The starting design was a nanobody of 115 residues, modeled against a YopX domain-containing protein from a Bacteroidota bacterium.

Target sequence: MGSRFKFKAWDKDKKLLIRPGNVSFQKGELVIPNCVILQYTGFVDKLGQEIYEDDILLIGDIKYHVFWDNQEHTWNYKSQSQSIKMNRVFALTTVIGYNAYERGEKE

Starting nanobody: QVQLVESGGGLVQAGGSLRLSCAASGFTFRIILMAWYRQAPGKEREWVAAITYGGGEKKYADSVKGRFTISRDNAKNTVYLQMNSLKPEDTAVYYCYVLSRNEYWGQGTQVTVSA

Here is the predicted structure of the unmutated complex.
Amino acid sequence: MGSRFKFKAWDKDKKLLIRPGNVSFQKGELVIPNCVILQYTGFVDKLGQEIYEDDILLIGDIKYHVFWDNQEHTWNYKSQSQSIKMNRVFALTTVIGYNAYERGEKE
Amino acid sequence: QVQLVESGGGLVQAGGSLRLSCAASGFTFRIILMAWYRQAPGKEREWVAAITYGGGEKKYADSVKGRFTISRDNAKNTVYLQMNSLKPEDTAVYYCYVLSRNEYWGQGTQVTVSA
Repeated sequence: MGSRFKFKAWDKDKKLLIRPGNVSFQKGELVIPNCVILQYTGFVDKLGQEIYEDDILLIGDIKYHVFWDNQEHTWNYKSQSQSIKMNRVFALTTVIGYNAYERGEKE
Repeated sequence: QVQLVESGGGLVQAGGSLRLSCAASGFTFRIILMAWYRQAPGKEREWVAAITYGGGEKKYADSVKGRFTISRDNAKNTVYLQMNSLKPEDTAVYYCYVLSRNEYWGQGTQVTVSA
């Protein structure tokens, strides 16, 4: 039985978030044509929902974009210009609103 | 350019241990996952273990569960495979695999486990 990792994929043609099926690790075929793979961050929001790459988190009317910082090798969140390292305490104050791809905020 | 440098292979007696390393460099896009595969003589390449880069999820083939541990050092873009309680059937060339925008394969490192 193949293992399932927690990924989502943005299908650029259908403009939908999908959950990839069982990806065969035996072949190393993890690239999905015309999709962007979105990673589980390891954090959950206050409702226990798993936060994924490029999710938009909400505290009231304030939006925070979750992203991978390649220089610090961390998941960060940002509102406007301020980027801060993700942590469990912050994540548990938020609710996932949507993913940036779902509202055309990423290509 | 992208480079994968594997090390840590060698000859070991059954019951022994080895630690493989794979250092990745030259990536311009984020790494999604790093993994180890192996290929024994006369057999197809098979998956051994994988670790996600962001969330740190680890998965193992049934044949190595409880004996092998995958880990990573994100600051060095390096993945490790700690192989304990080695058996002759673990003898193979072990390949590093990196998933980023594309798939990248290392050149392989030989692991030989003698009876």

Residues are numbered sequentially along each chain, not by an antibody scheme. Binding was never measured, and all structures and outcomes here are computed predictions.

The nanobody's CDR1 placed Arg30 in a salt bridge with target Glu53, Ile32 against target Phe7, Ile37 and Gln39, and Leu33 against target Phe5, Phe25 and Leu30. CDR2 covered target Phe5 and reached Trp68 and Trp75, while CDR3 and framework Tyr37 met the target loop from Phe25 to Val31. Each step mutated the current lead, initially this design, and was compared with it.

The first step was T52L+G54Y in CDR2. Thr52 had rested on target Phe5, and the Gly54 backbone had hydrogen-bonded to target Gln39 and Trp75. The pair was expected to strengthen binding and became the current lead. Leu52 reached target Phe5, Phe7 and Gln39, while Tyr54 kept the Gln39 bond and lay against both tryptophans. Larger side chains plausibly covered more aromatic surface, though their contributions were not separated. Binder Arg30 also exchanged a hydrogen bond to the target's Ile37 backbone for one to Gln39.

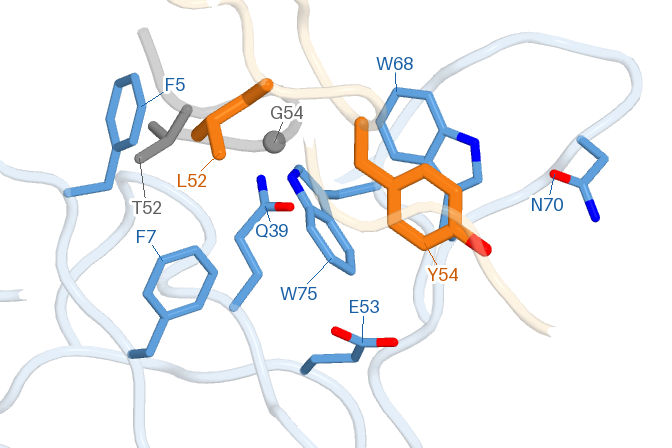
T52L+G54Y near target Phe5, Phe7, Gln39, Trp68 and Trp75, with old side chains gray, new ones orange and target residues blue. Dashes in these pictures mark polar contacts in a single prediction; the text follows the consensus of the predictions, so the two can differ.

I32V+Y97K altered Ile32, which lay against target Phe7 and Ile37, and CDR3 Tyr97, which grazed target Gly28. Predicted binding deteriorated sharply, and the pair was dropped. The variant could not be placed reliably, so neither the shorter valine nor the charged lysine could be singled out.

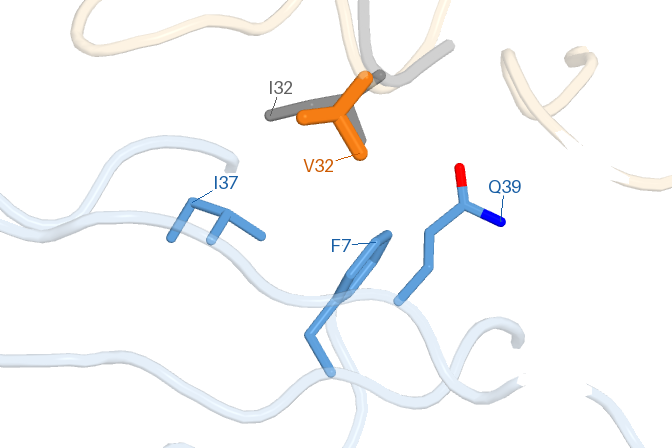
I32V beside target Phe7, Ile37 and Gln39.

L33I+Y54G changed the leucine on target Phe5 and Phe25 and the tyrosine on target Trp68 and Trp75. The computed effect was strongly unfavorable, and the current lead stood. No dependable binding mode emerged. Glycine removed the ring altogether, and isoleucine's branching near the backbone may also have fitted poorly.

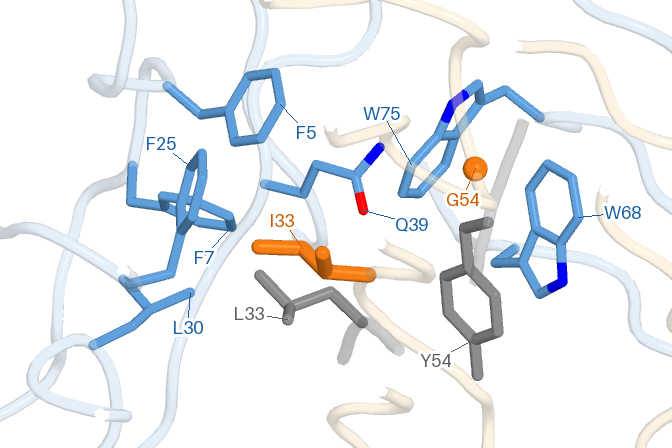
L33I+Y54G with target Phe5, Phe25, Trp68 and Trp75.

Y54N alone replaced the same tyrosine, whose backbone bonded to target Gln39. In the model it impaired binding severely and was discarded. The nanobody's position became uncertain, presumably because a small polar amide could not substitute for a broad ring against the target's tryptophans.

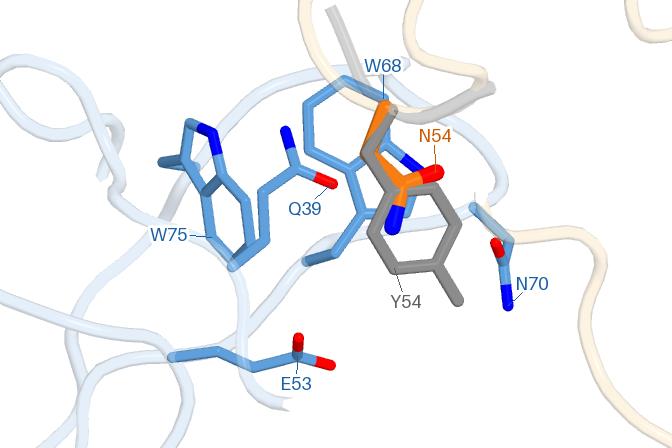
Y54N near target Gln39, Trp68 and Trp75.

F29S+I51V changed a CDR1 and a CDR2 residue, neither in steady contact with the target. Binding was expected to strengthen, and both mutations entered the current lead. The new residues also stayed clear of the target, so contacts did not explain the gain.

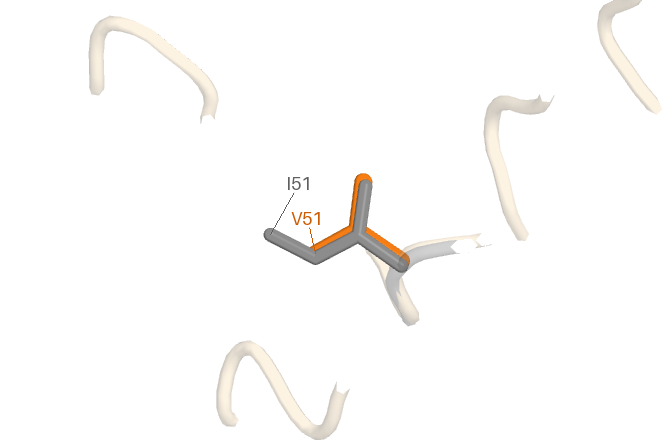
I51V, with no target residue close enough to be drawn.

R101S replaced a CDR3 arginine lying near the like charge of target Lys12. Predicted binding persisted essentially unchanged, and the mutation was not adopted. Ser101 found no lasting partner, and relieving the possible repulsion seemed to count for little by itself.

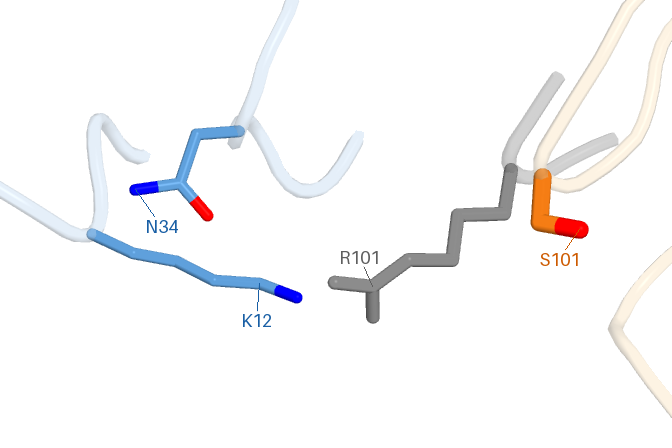
R101S near target Lys12 and Asn34.

R30L+N102K changed Arg30, bonded to target Gln39 and Glu53, and Asn102, which only brushed target Val31. The computed effect was very unfavorable, and neither mutation was kept. The model gave no trustworthy arrangement. Leucine can form neither a salt bridge nor a side-chain hydrogen bond, a plausible cause, although Lys102 could have contributed.

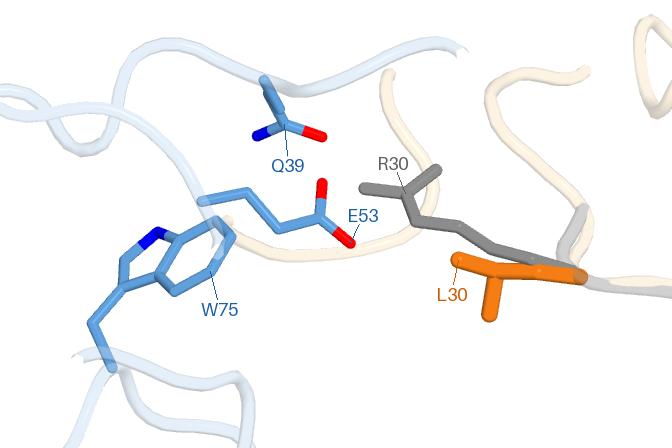
R30L near target Gln39, Glu53 and Trp75, with the variant overlaid on the earlier design's pose.

R30S+K59R replaced that arginine again, along with Lys59, which lay against target Ser3 and Phe5. Modeled binding was greatly impaired, leaving the current lead in place. The complex was again poorly defined. Serine is short and uncharged, so the lost pairing with target Glu53 was a likely factor, though not an isolated one.

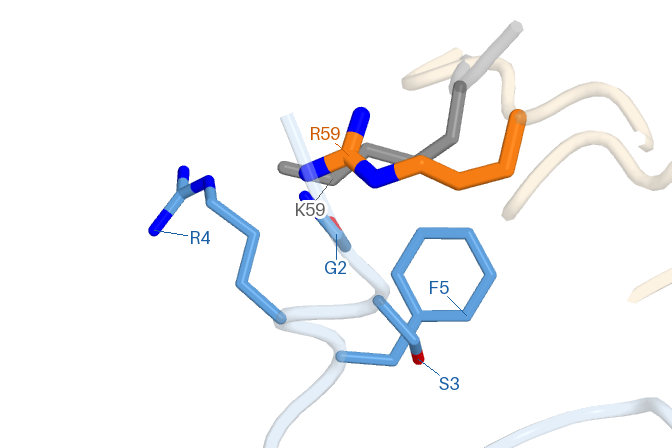
K59R beside target Gly2, Ser3, Arg4 and Phe5.

L52F+R101V altered Leu52, set among target Phe5, Phe7 and Gln39, and Arg101, near target Lys12. The pair was expected to weaken binding greatly and was set aside. No reliable placement was found. Since position 101 had tolerated serine, crowding by the rigid Phe52 ring seemed the likelier explanation.

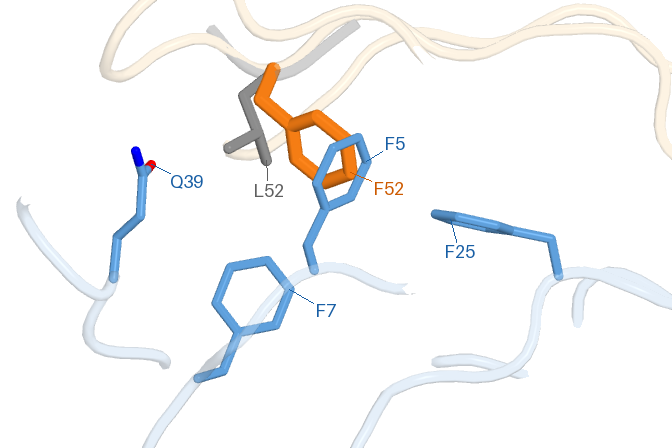
L52F among target Phe5, Phe7, Phe25 and Gln39, with the variant superimposed on the earlier design's pose.

R101S+E103V combined removal of that arginine with replacement of Glu103, which rested on target Val31. Predicted binding improved, and the variant became the current lead. Ser101 remained free, while Val103 met target Leu30. Binder Tyr97 gained packing and a hydrogen bond at the target's Gly28 backbone, although binder Leu99 left Leu30. Because R101S alone had been neutral, the gain probably required E103V, perhaps because an uncharged residue better suited the Leu30 and Val31 surface.

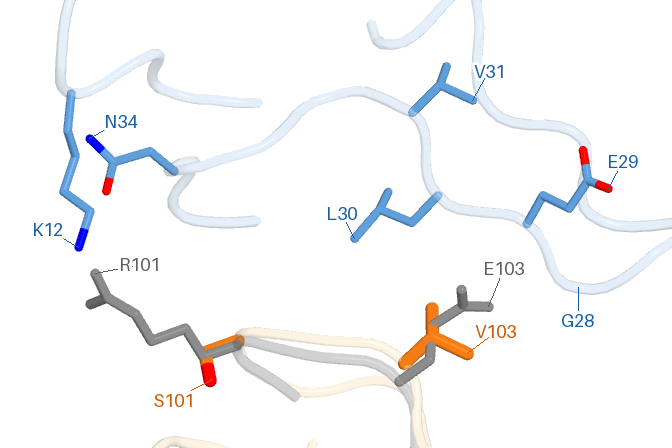
R101S+E103V with target Lys12 and the stretch from Gly28 to Val31.

L33M+Y54Q changed Leu33, then against target Phe5, Phe7 and Phe25, and Tyr54, against target Glu53, Trp68 and Trp75. The computed effect was unfavorable, and the pair was not retained. Met33 touched only Phe5, while Gln54 added a hydrogen bond to target Gln39 but packed only on Trp68. The extra bond apparently did not repay the lost aromatic contact.

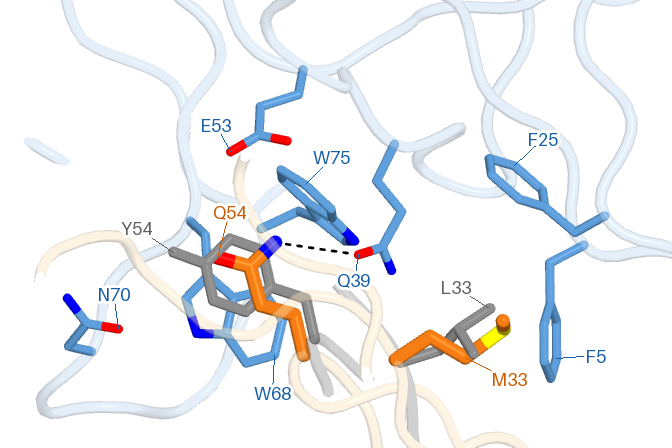
L33M+Y54Q with target Phe5, Phe25, Gln39, Trp68 and Trp75.

N102R replaced a CDR3 asparagine that by then had no steady target contact. In the model it enhanced binding, and it joined the current lead. Arg102 had no lasting partner either, but the interface shifted. Binder Arg30, Trp47 and Leu99 gained packing on target Glu53, Met1 and Phe25, respectively, while binder Leu33 left Phe25 and Tyr37 lost its hydrogen bonds to the target backbone. Any benefit was presumably indirect.

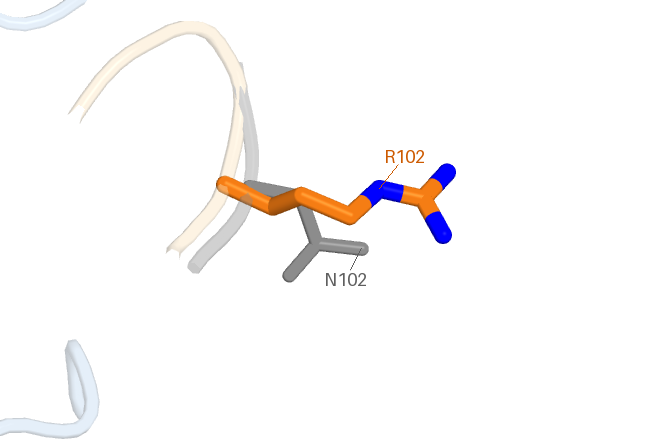
N102R, with no target residue near enough to be shown.

I32V+K58T changed Ile32, on target Phe7 and Ile37, and Lys58, which had no consistent partner. Binding was expected to stay about the same, and the current lead was kept. Val32 preserved the isoleucine's contacts and Thr58 merely skimmed target Phe5, so little had changed at the interface.

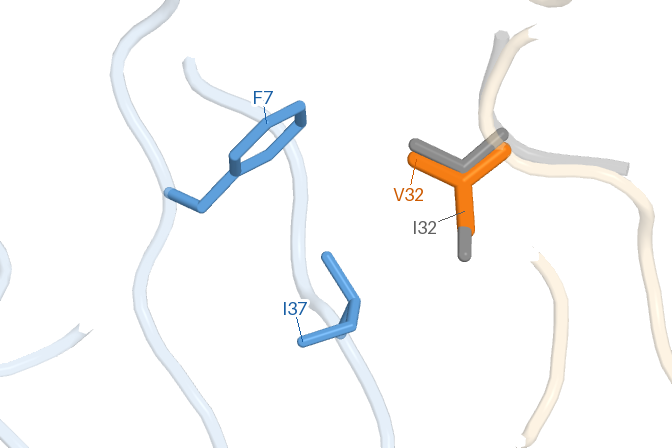
I32V against target Phe7 and Ile37.

Y54R+V103Y replaced the tyrosine on target Trp68 and Trp75 and the valine now resting on target Glu29. Predicted binding deteriorated greatly, and both were dropped. Arg54 formed a salt bridge with target Glu53 but lost Trp75, while Tyr103 spread across target Glu29, Leu30 and Val31. Binder Arg30 lost its Gln39 bond and its packing on Glu53, so the arginines may have competed, although the bulk of Tyr103 could also have mattered.

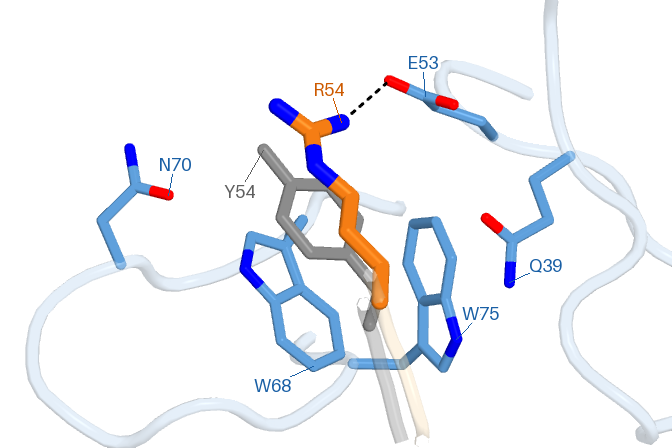
Y54R near target Gln39, Glu53, Trp68 and Trp75.

L33W+Y54K altered Leu33, now touching target Met1, Phe5 and Phe7, and again the tyrosine on the target's tryptophans. The computed effect was strongly unfavorable, and the variant was discarded. Trp33 traded Met1 for Phe25, while Lys54 touched both tryptophans and paired with target Glu53. Binder Arg30, Trp47 and Leu99 lost the packing gained with N102R. Tryptophan's bulk may have shifted the interface, or lysine may have been a poor substitute for a ring despite reaching the same residues.

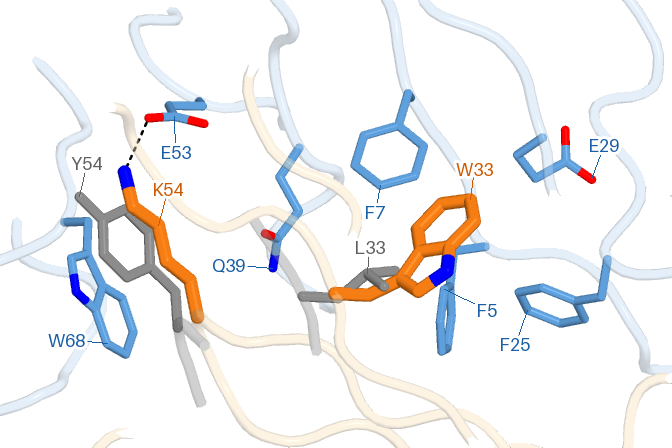
L33W+Y54K with target Phe5, Phe7, Phe25, Glu53 and Trp68.

I32V alone shortened the side chain on target Phe7 and Ile37. Modeled binding was largely unaffected, and the current lead kept isoleucine. Valine held the same partners, while binder Leu99 reached target Ile37 and Arg30 lost its packing on Glu53. This tolerance pointed to Y97K as the problem in the earlier I32V+Y97K pair, albeit in a different background.

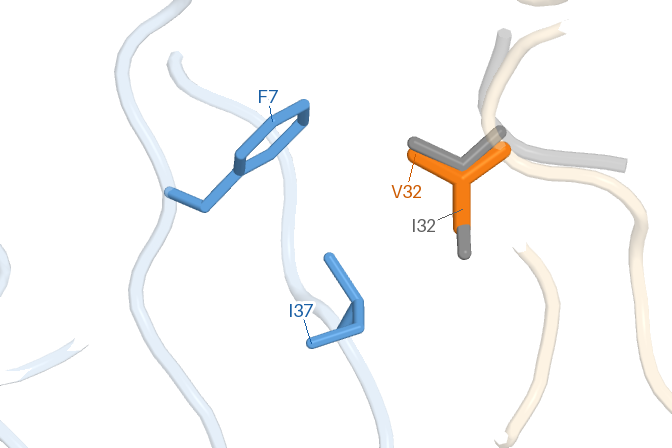
The single mutation I32V beside target Phe7 and Ile37.

R30K+Y97F changed Arg30, bonded to target Gln39 and Glu53, and Tyr97, which touched target Met1 and hydrogen-bonded to the Gly28 backbone. The pair was expected to weaken binding greatly and was not adopted. Lys30 kept the salt bridge but bonded to the target's Ile37 backbone instead of Gln39. Phe97, lacking a hydroxyl, only grazed Gly28, and binder Val103 and Trp105 lost contact with target Glu29. Preserving charge and ring was apparently insufficient, though either mutation could have been responsible.

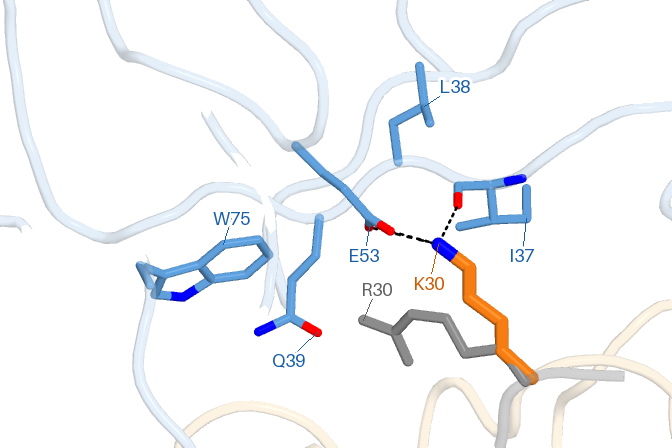
R30K near target Ile37, Gln39 and Glu53.

Y54G alone removed the ring lying on target Trp68 and Trp75. Predicted binding deteriorated sharply, and the tyrosine stayed. No convincing complex was obtained. The starting design had accommodated glycine here, so the altered interface seemed to have become dependent on the ring.

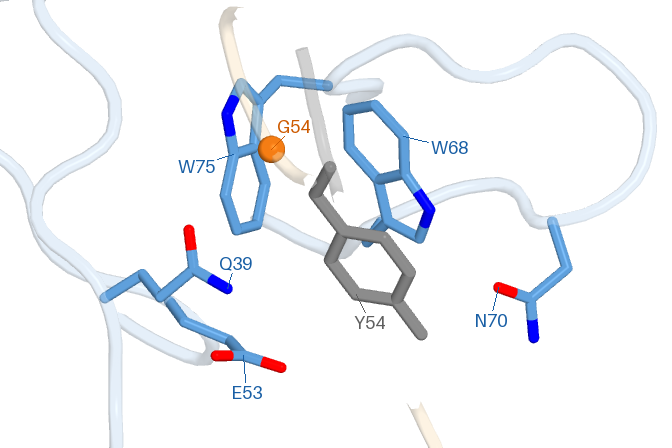
Y54G near target Gln39, Trp68 and Trp75.

The best design overall was therefore the one completed by N102R, carrying F29S+I51V+T52L+G54Y+R101S+N102R+E103V. Its interface was modeled with confidence, and its predicted binding was far better than the starting design's.

Final nanobody: QVQLVESGGGLVQAGGSLRLSCAASGFTSRIILMAWYRQAPGKEREWVAAVLYYGGEKKYADSVKGRFTISRDNAKNTVYLQMNSLKPEDTAVYYCYVLSSRVYWGQGTQVTVSA

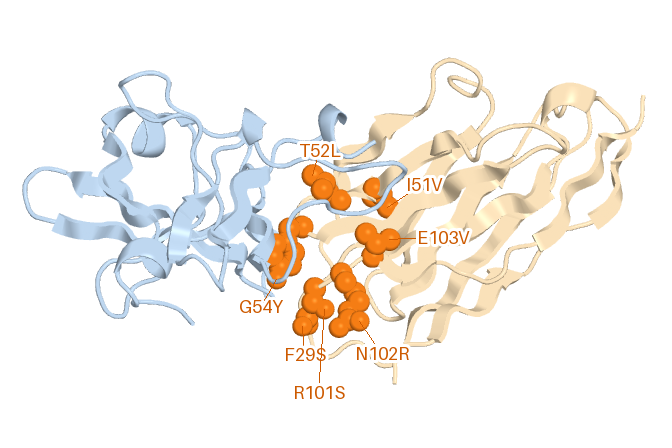
The whole final complex, with the target pale blue, the binder pale orange and side chains that differ from the start as orange spheres.

The predictions favored a binder that covered this target's aromatic surfaces with well-fitted side chains. The clearest preference was tyrosine at binder position 54, against target Trp68 and Trp75, with its backbone bonded to Gln39. Leucines at 33 and 52 suited target Phe5 and Phe7, and position 32 accepted isoleucine or valine. Arg30 linked target Glu53 and Gln39, and Tyr97 held the target's Gly28 backbone. Every variant replacing binder residue 30, 33, 52 or 97 of those designs fared worse, although always with a second mutation present. In CDR3, the models favored valine over glutamate at 103, alongside Ser101, and arginine at 102 despite its lack of direct contact. They argued against glycine or asparagine at 54 and, less directly, against glutamine or a positive charge there and bulky rings at 33, 52 or 103. New salt bridges to target Glu53 did not rescue variants that had given up Tyr54.